Side-chain replacements in a minibinder against a CRISPR-associated protein

The target is a CRISPR-associated protein from Methanomicrobiales.

Target sequence: MKDNKQKSKIIHFLLLGNSKEHINRVIEYYEIRNIVFFTSINLINENLEFIKDIKKKEINVLETVLLDPFEEKALENMTKKMLDAYSLYSNDGINHIIAGLTGGTNLMVLSMGMLCFSAGLKAHYVVNNENNDVITIDIFQNMVKNGDNIQIFKDLFKGEL

Starting binder sequence: GLELIRRLIRHPDEVYTPEELIEMLEILIEFGKKNNIDRVLIELIRGHLRNVEENAESMDDVEAKGRGAMILLFIREIRRQLRRQRRRR

The predicted pose of the binder on its target:
Amino acid sequence: MKDNKQKSKIIHFLLLGNSKEHINRVIEYYEIRNIVFFTSINLINENLEFIKDIKKKEINVLETVLLDPFEEKALENMTKKMLDAYSLYSNDGINHIIAGLTGGTNLMVLSMGMLCFSAGLKAHYVVNNENNDVITIDIFQNMVKNGDNIQIFKDLFKGEL
Amino acid sequence: GLELIRRLIRHPDEVYTPEELIEMLEILIEFGKKNNIDRVLIELIRGHLRNVEENAESMDDVEAKGRGAMILLFIREIRRQLRRQRRRR
Repeated sequence: MKDNKQKSKIIHFLLLGNSKEHINRVIEYYEIRNIVFFTSINLINENLEFIKDIKKKEINVLETVLLDPFEEKALENMTKKMLDAYSLYSNDGINHIIAGLTGGTNLMVLSMGMLCFSAGLKAHYVVNNENNDVITIDIFQNMVKNGDNIQIFKDLFKGEL
Repeated sequence: GLELIRRLIRHPDEVYTPEELIEMLEILIEFGKKNNIDRVLIELIRGHLRNVEENAESMDDVEAKGRGAMILLFIREIRRQLRRQRRRR
């Protein structure tokens, strides 16, 4: 009997809004096999056929997480859902989670960026240009490379030491 | 093990090597698992462990200091959860 450890997966957290061009582009660019979609409740019915088409491409759509970017506490609630999804799909660190910062509403993108900072996730962004160029982003590394942002963290921590 | 964590707490402005940062993150993950620390927090620490591993060869002093500060924030939250657990007992 072989080792029963689960095989590591690379899972992309992708924002699914009205536009679908960026999804097809990142699937091609990264040869994506595993996706968790995040889409707004007002667009879920419009996105069902697209999600079905993605599943036909031998791509595992592990979950479609429903968000409400228009409610009063939208940022707080969406961030919590993204954190919970991250915790679930990281699977004790066995899986590698990568985030997409393209698509959805501005608050959905902001929430995903907050997840990336909190968990040290790498992310990607599709530039709206003729070639739909894909840019790799490391939000936490970009923040720390700007130097004096470290002092803000140290100031917050001083009271605890 | 915990001596490296204590060193970070006493000397938060020191530049730690990627290997030391990785060890600190690994220690926090194991400590968190043993002490019933929130699963979401443990997974955040795991994400940063992977990030440090991926950036280890290119890491300069500014990055290393930022990673140390991030670990201090994780230590702060672990301490907060432990204090809350003690009040429940």

All structures and effects described here are computed, and none has been confirmed by experiment.

What happens when the starting binder receives H48Q and M70Y? Its H48 hydrogen-bonds to the target backbone from F117 through G120, and both H48 and M70 lie against target F140.

Prediction: The pair is beneficial, and this variant becomes the current lead. Q48 keeps the backbone bonds except that to G120. Y70 touches target F117 as well as F140 and bonds to the S118 backbone. A ring with a hydroxyl plausibly suits this mix of aromatic and polar partners, though the two replacements' contributions cannot be separated.

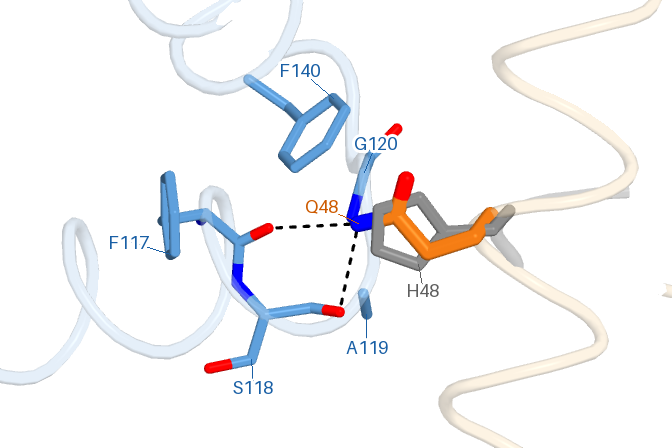
H48Q beside target F117 through G120 and F140, with the old side chain gray, the new one orange and target residues blue. In every panel, a dashed line is a polar contact in that particular model; the discussion ignores those that don't recur across predictions.

How do R46M and L72N affect the current lead? Binder R46 hydrogen-bonds to the backbone of target D92, while L72 touches target F157.

Prediction: The effect is neutral, so neither is kept. M46 still meets D92 without the bond, and N72 has no lasting target partner. Binder K33 and E43 form new links to D92, which may offset the losses.

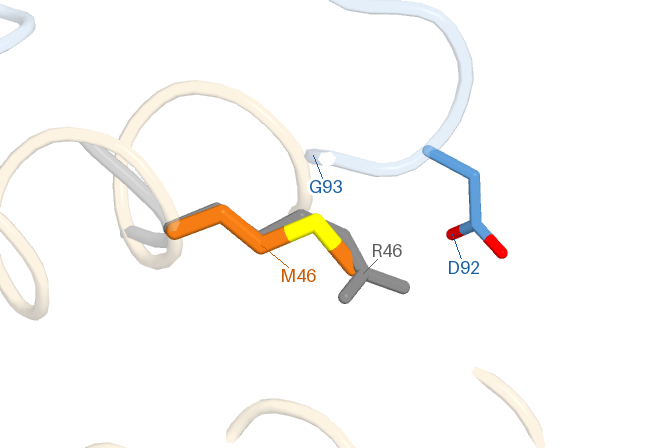
R46M near target D92 and G93.

What follows from I9R with E63D? Binder I9 touches target L161. E63 bonds to target Q141, rests against V144 and forms a salt bridge with K145.

Prediction: These replacements are also neutral, and the lead stands. R9 only grazes L161. The shorter D63 loses V144 but keeps the Q141 bond and the salt bridge, suggesting that either acid can serve here.

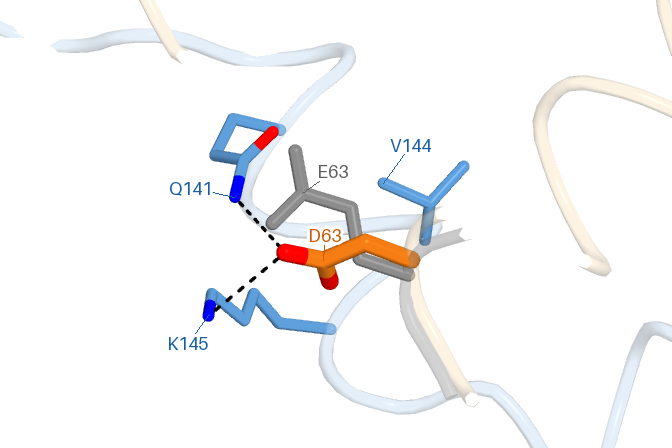
E63D with target Q141, V144 and K145.

How does the lead respond to N55H and L73Y? Binder N55 bonds to target D138 and touches Q141, and L73 lies against target F153.

Prediction: A beneficial result makes this variant the current lead. H55 keeps the same partners, as histidine can also donate a hydrogen bond, while Y73 has no persistent target contact. The contacts do not explain the gain.

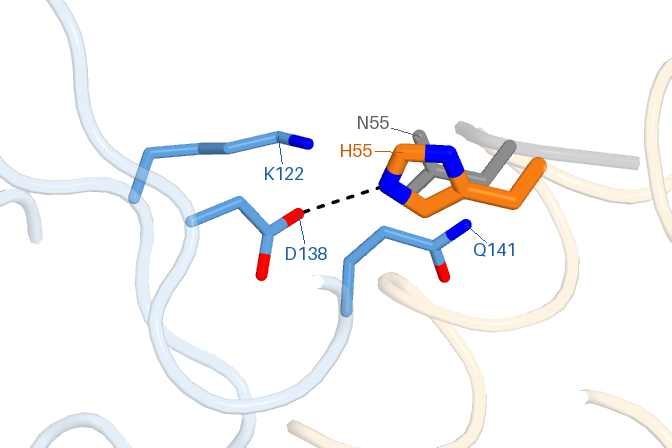
N55H among target K122, D138 and Q141.

What is the effect of D38S, R46H and K65Q? Binder R46 bonds to the backbone of target D92, while loop residue D38 and helix residue K65 have no regular target partners.

Prediction: Together they are beneficial, and all three pass into the current lead. H46 bonds to both the side chain and backbone of D92 and touches target G93. Binder K33 and E43 also gain links to D92. S38 stays free of the target, and Q65 brushes target K154. A fuller polar network around D92 may explain the gain, although the K33 and E43 links also appear in the neutral variant carrying R46M.

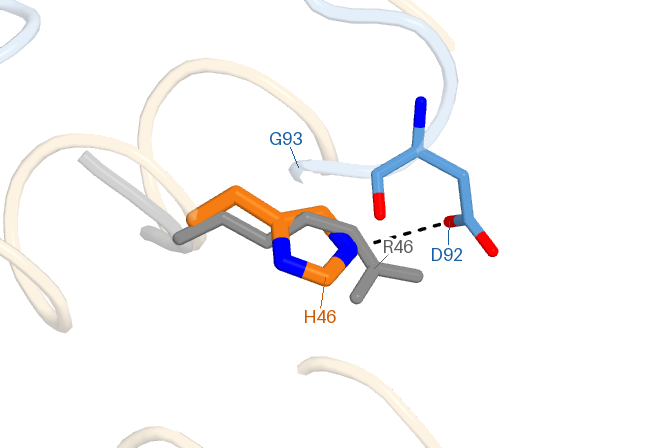
R46H next to target D92 and G93.

What do H46F, D60M and L72F do? Binder H46 bonds to target D92, D60 forms a salt bridge with target K145, and L72 now touches target L161.

Prediction: They are strongly deleterious and are discarded. No reliable bound arrangement emerges. Phenylalanine cannot supply histidine's hydrogen bonds, and methionine cannot pair with lysine's charge, so the combined polar losses may be responsible.

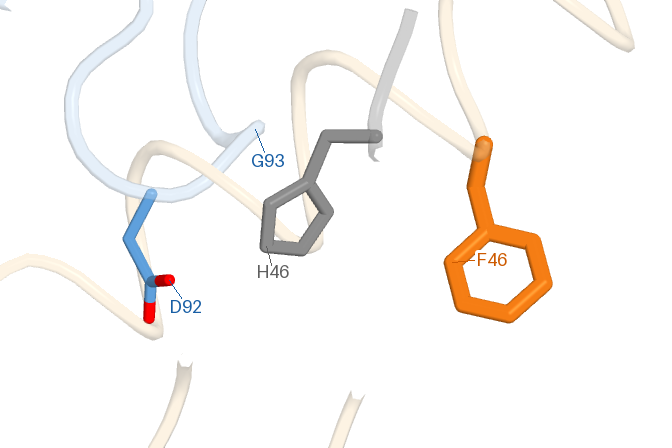
H46F near target D92 and G93, superimposed on the lead's pose.

How does the binder fare with L72I and F74P? Its L72 contacts target L161, and F74 skims target S118.

Prediction: This pair is strongly deleterious, leaving the binder's placement uncertain and the lead unchanged. Both positions sit in the fourth helix. Proline lacks a backbone hydrogen-bond donor and isoleucine branches close to the backbone, so helix strain is a possible cause.

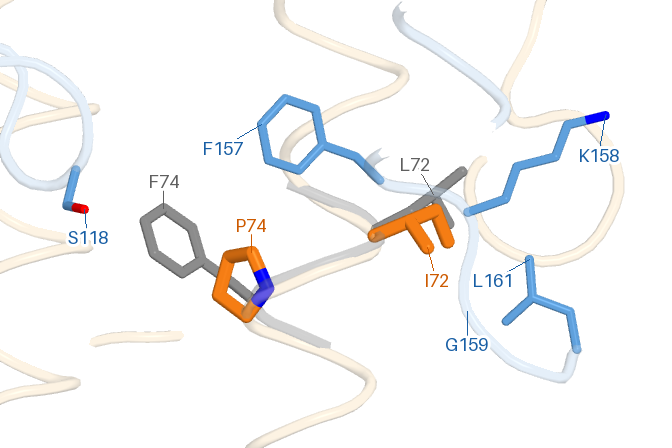
L72I and F74P near target S118, F157 and L161, overlaid on the lead's pose.

What comes of Y73W with F74L? In the current lead, binder Y73 rests against target F157, and F74 makes only glancing contact with target S118.

Prediction: The outcome is strongly deleterious, with no dependable docking, and both are dropped. These sparse contacts do not explain so large an effect. A bulkier residue at 73 beside a smaller one at 74 might disturb the binder's own packing.

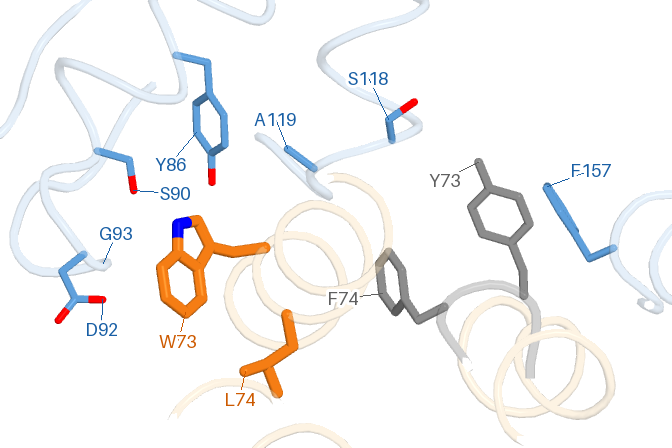
Y73W and F74L with target Y86, S118, A119 and F157, overlaid on the lead's pose.

How do V40L, R67Q and R76K compare with the lead? Binder V40 touches target L83, R67 lies against target F140 and bonds to Q141, and R76 meets target G159.

Prediction: The set is deleterious and is not adopted. L40 keeps L83, Q67 keeps F140 but loses the Q141 bond, and K76 scarcely reaches G159 and E160. Binder N51 also loses its bonds to target G120 and D138, and Y70 leaves target F117. The cost may come from this wider loosening.

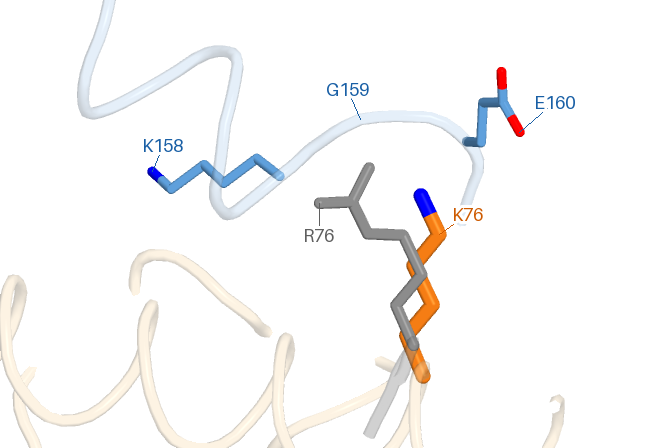
R76K beside target K158, G159 and E160.

What happens with D13P and D60E, both in binder loops? D13 lightly touches target K154, while D60 pairs with target K145.

Prediction: The variant is strongly deleterious and gives no trustworthy complex, so the lead remains. Since glutamate preserves the charge at 60, the contacts offer little explanation. Proline may restrict the loop at 13, or the longer acid may fit poorly.

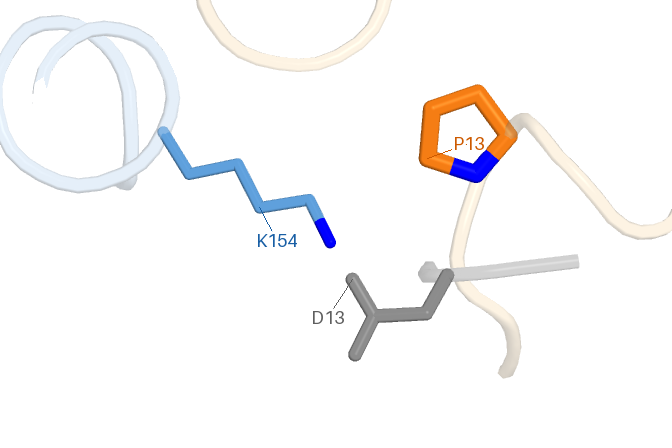
D13P near target K154, superimposed on the lead's pose.

What is the effect of V40A with Y70I? Binder V40 meets target L83. Y70 now contacts target F117, S118, F140 and F157 and bonds to the S118 backbone.

Prediction: These replacements are deleterious and are set aside. A40 still reaches L83, but I70 retains only F140. Isoleucine lacks tyrosine's reach and hydroxyl, which probably accounts for some of the cost.

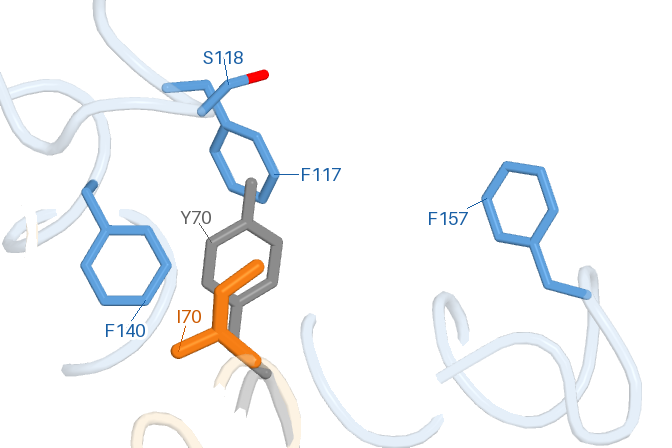
Y70I with target F117, S118, F140 and F157.

How do E43Q and G66W change the picture? Binder E43 lies along target Y86, S87 and S90 and bonds to S90 and the backbones of D92 and G93, with its charge close to the like charge of D92. G66 is in faint contact with target V144 and I150.

Prediction: The combination is deleterious and is not kept. Q43 removes the like-charge pairing and bonds to the D92 side chain, while W66 reaches target V144, G147, I150 and K154. However, Q43 lacks the G93 bond, binder H46 loses its bond to the D92 side chain, and Y70 loses target F117. The added contacts may come at the expense of better-placed ones.

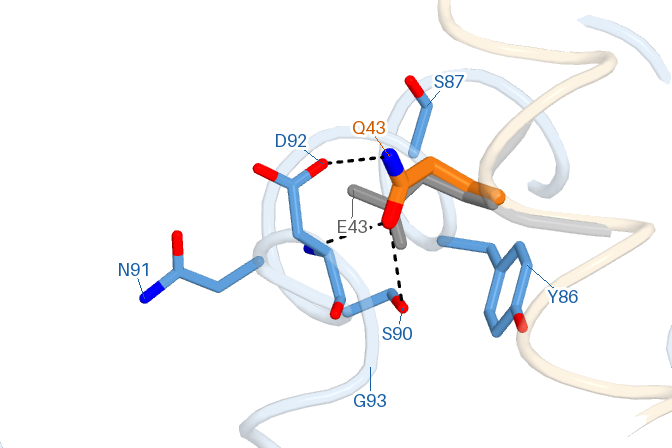
E43Q alongside target Y86, S87, S90, D92 and G93.

What results from L44K, E63K and Y70W? Binder L44 nestles against target L83, Y86, S118 and A119. E63 bonds to target Q141 beside K145, and Y70 sits among target F117, F140 and F157.

Prediction: A strongly deleterious effect leaves no credible bound arrangement, and the lead holds. K44 would put a charge in a largely nonpolar site, K63 would face another lysine, and W70 would add bulk while removing the hydroxyl. Any of these could contribute.

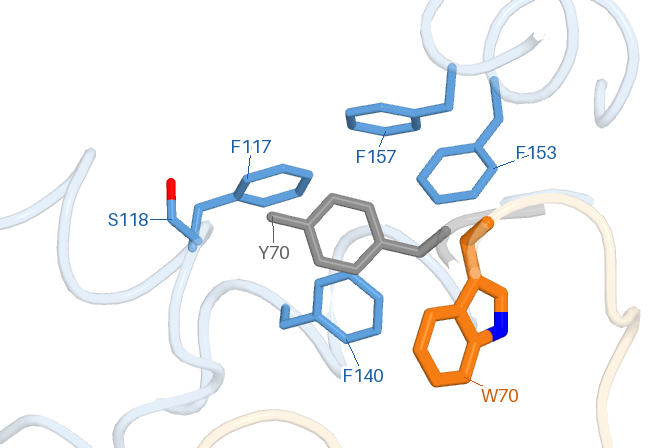
Y70W among target F117, S118, F140, F153 and F157, overlaid on the lead's pose.

How does the lead respond to E43L and Q48T? Binder E43 bonds to target S90 and the D92 and G93 backbones, while Q48 bonds to the target backbone from F117 through A119.

Prediction: The pair is strongly deleterious and is dropped, with the binder's position unresolved. Leucine's side chain cannot hydrogen-bond, and threonine is probably too short to stand in for glutamine, so two polar anchors may weaken at once.

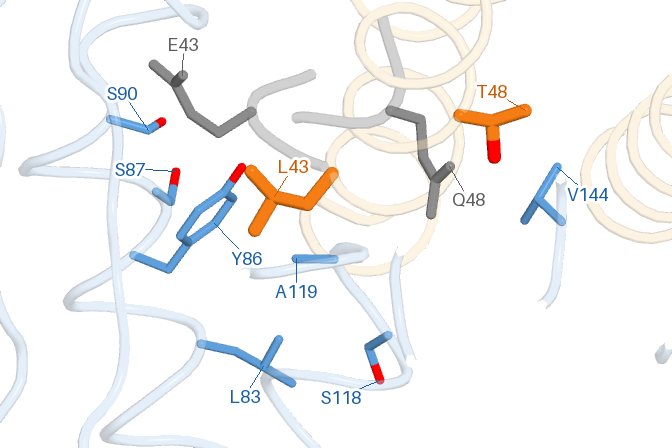
E43L and Q48T near target Y86, S87, S90, S118 and A119.

What do F74P and R76L do together? Binder F74 just reaches target S118, and R76 touches target G159.

Prediction: They are deleterious, and the lead is retained. P74 has no stable target contact, while L76 meets target F157 and E160. Despite some new contacts elsewhere, binder Q48 loses its bond to target F117 and its packing against A119, perhaps because proline shifts the neighboring helix. A complex still forms in the model, so F74P need not cause the loss of placement seen with L72I.

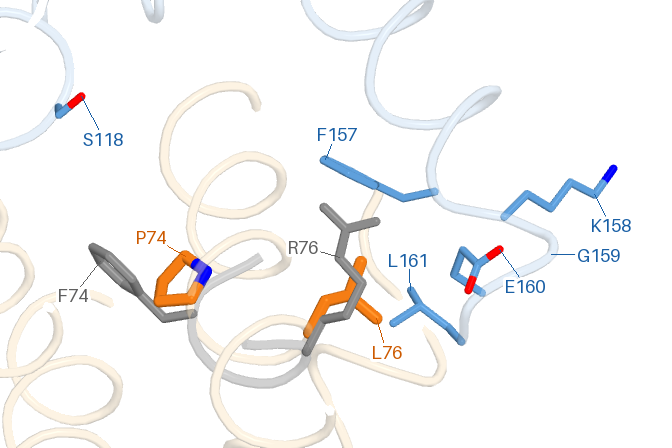
R76L and F74P with target S118, F157, G159 and E160.

What follows from R50Y, A69I and Y70K? Binder R50 bonds to the backbone of target G93 and touches H96. A69 grazes target F153 and F157, and Y70 contacts target F117, F140 and F157 while bonding to S118.

Prediction: The three are strongly deleterious, yield no well-defined complex and are not kept. Lysine at 70 would bring a charge among aromatic rings, a likely mismatch, although losing R50 or crowding position 69 could also matter.

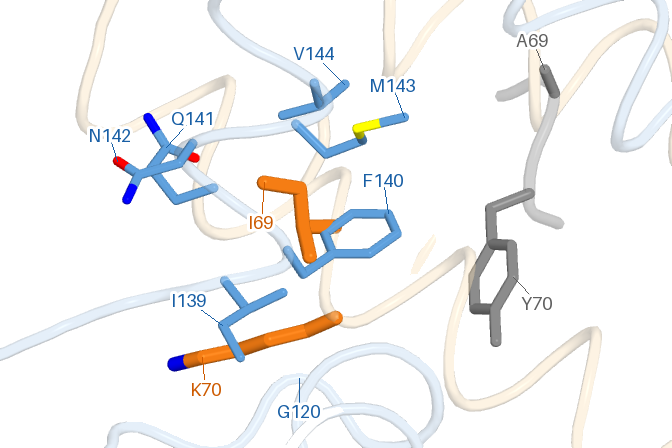
Y70K and A69I near target G120, F140, Q141 and V144, overlaid on the lead's pose.

The best design overall carries D38S, R46H, H48Q, N55H, K65Q, M70Y and L73Y. It is predicted to be far better than the starting binder, and its interface is modelled with confidence.

Best binder sequence: GLELIRRLIRHPDEVYTPEELIEMLEILIEFGKKNNISRVLIELIHGQLRNVEEHAESMDDVEAQGRGAYILYFIREIRRQLRRQRRRR

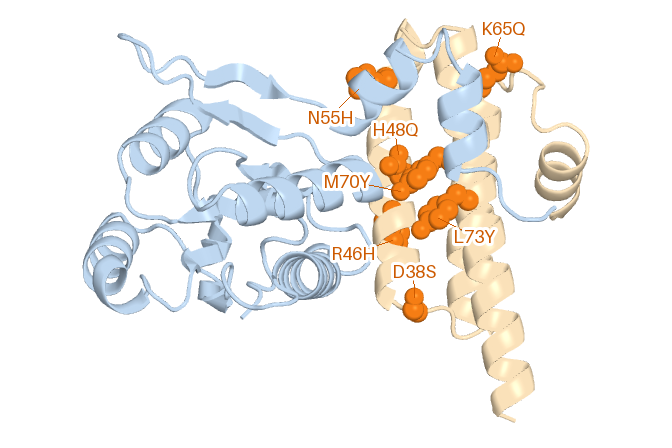
The whole final complex, with the target pale blue, the binder pale orange and side chains that differ from the start as orange spheres.

The predictions favor a binder whose third and fourth helices surround nonpolar contacts with well-placed hydrogen bonds. Binder V40 and L44 supply aliphatic side chains for target L83 and its neighbors. Tyrosine at binder 70 spans target F117, F140 and F157 and bonds to S118, while Q48 offers a long polar side chain to the adjoining target backbone. Binder K33, E43, H46 and R50 provide charged or hydrogen-bonding partners for the target's S90 to G93 stretch. Binder N51 and H55 bond to target D138, and E63 and R67 to target Q141. Acids at binder 54 and 60 complement target K122 and K145, and aspartate appears tolerable at 63.

Because every variant combines replacements, the cautions for single positions are tentative. The predictions disfavor giving up Y70 or F74, introducing proline at 13 or 74, placing lysine at 44 or 63, crowding position 66, and stripping polar groups from several anchors together. They favor preserving the established contacts over adding new ones that displace them.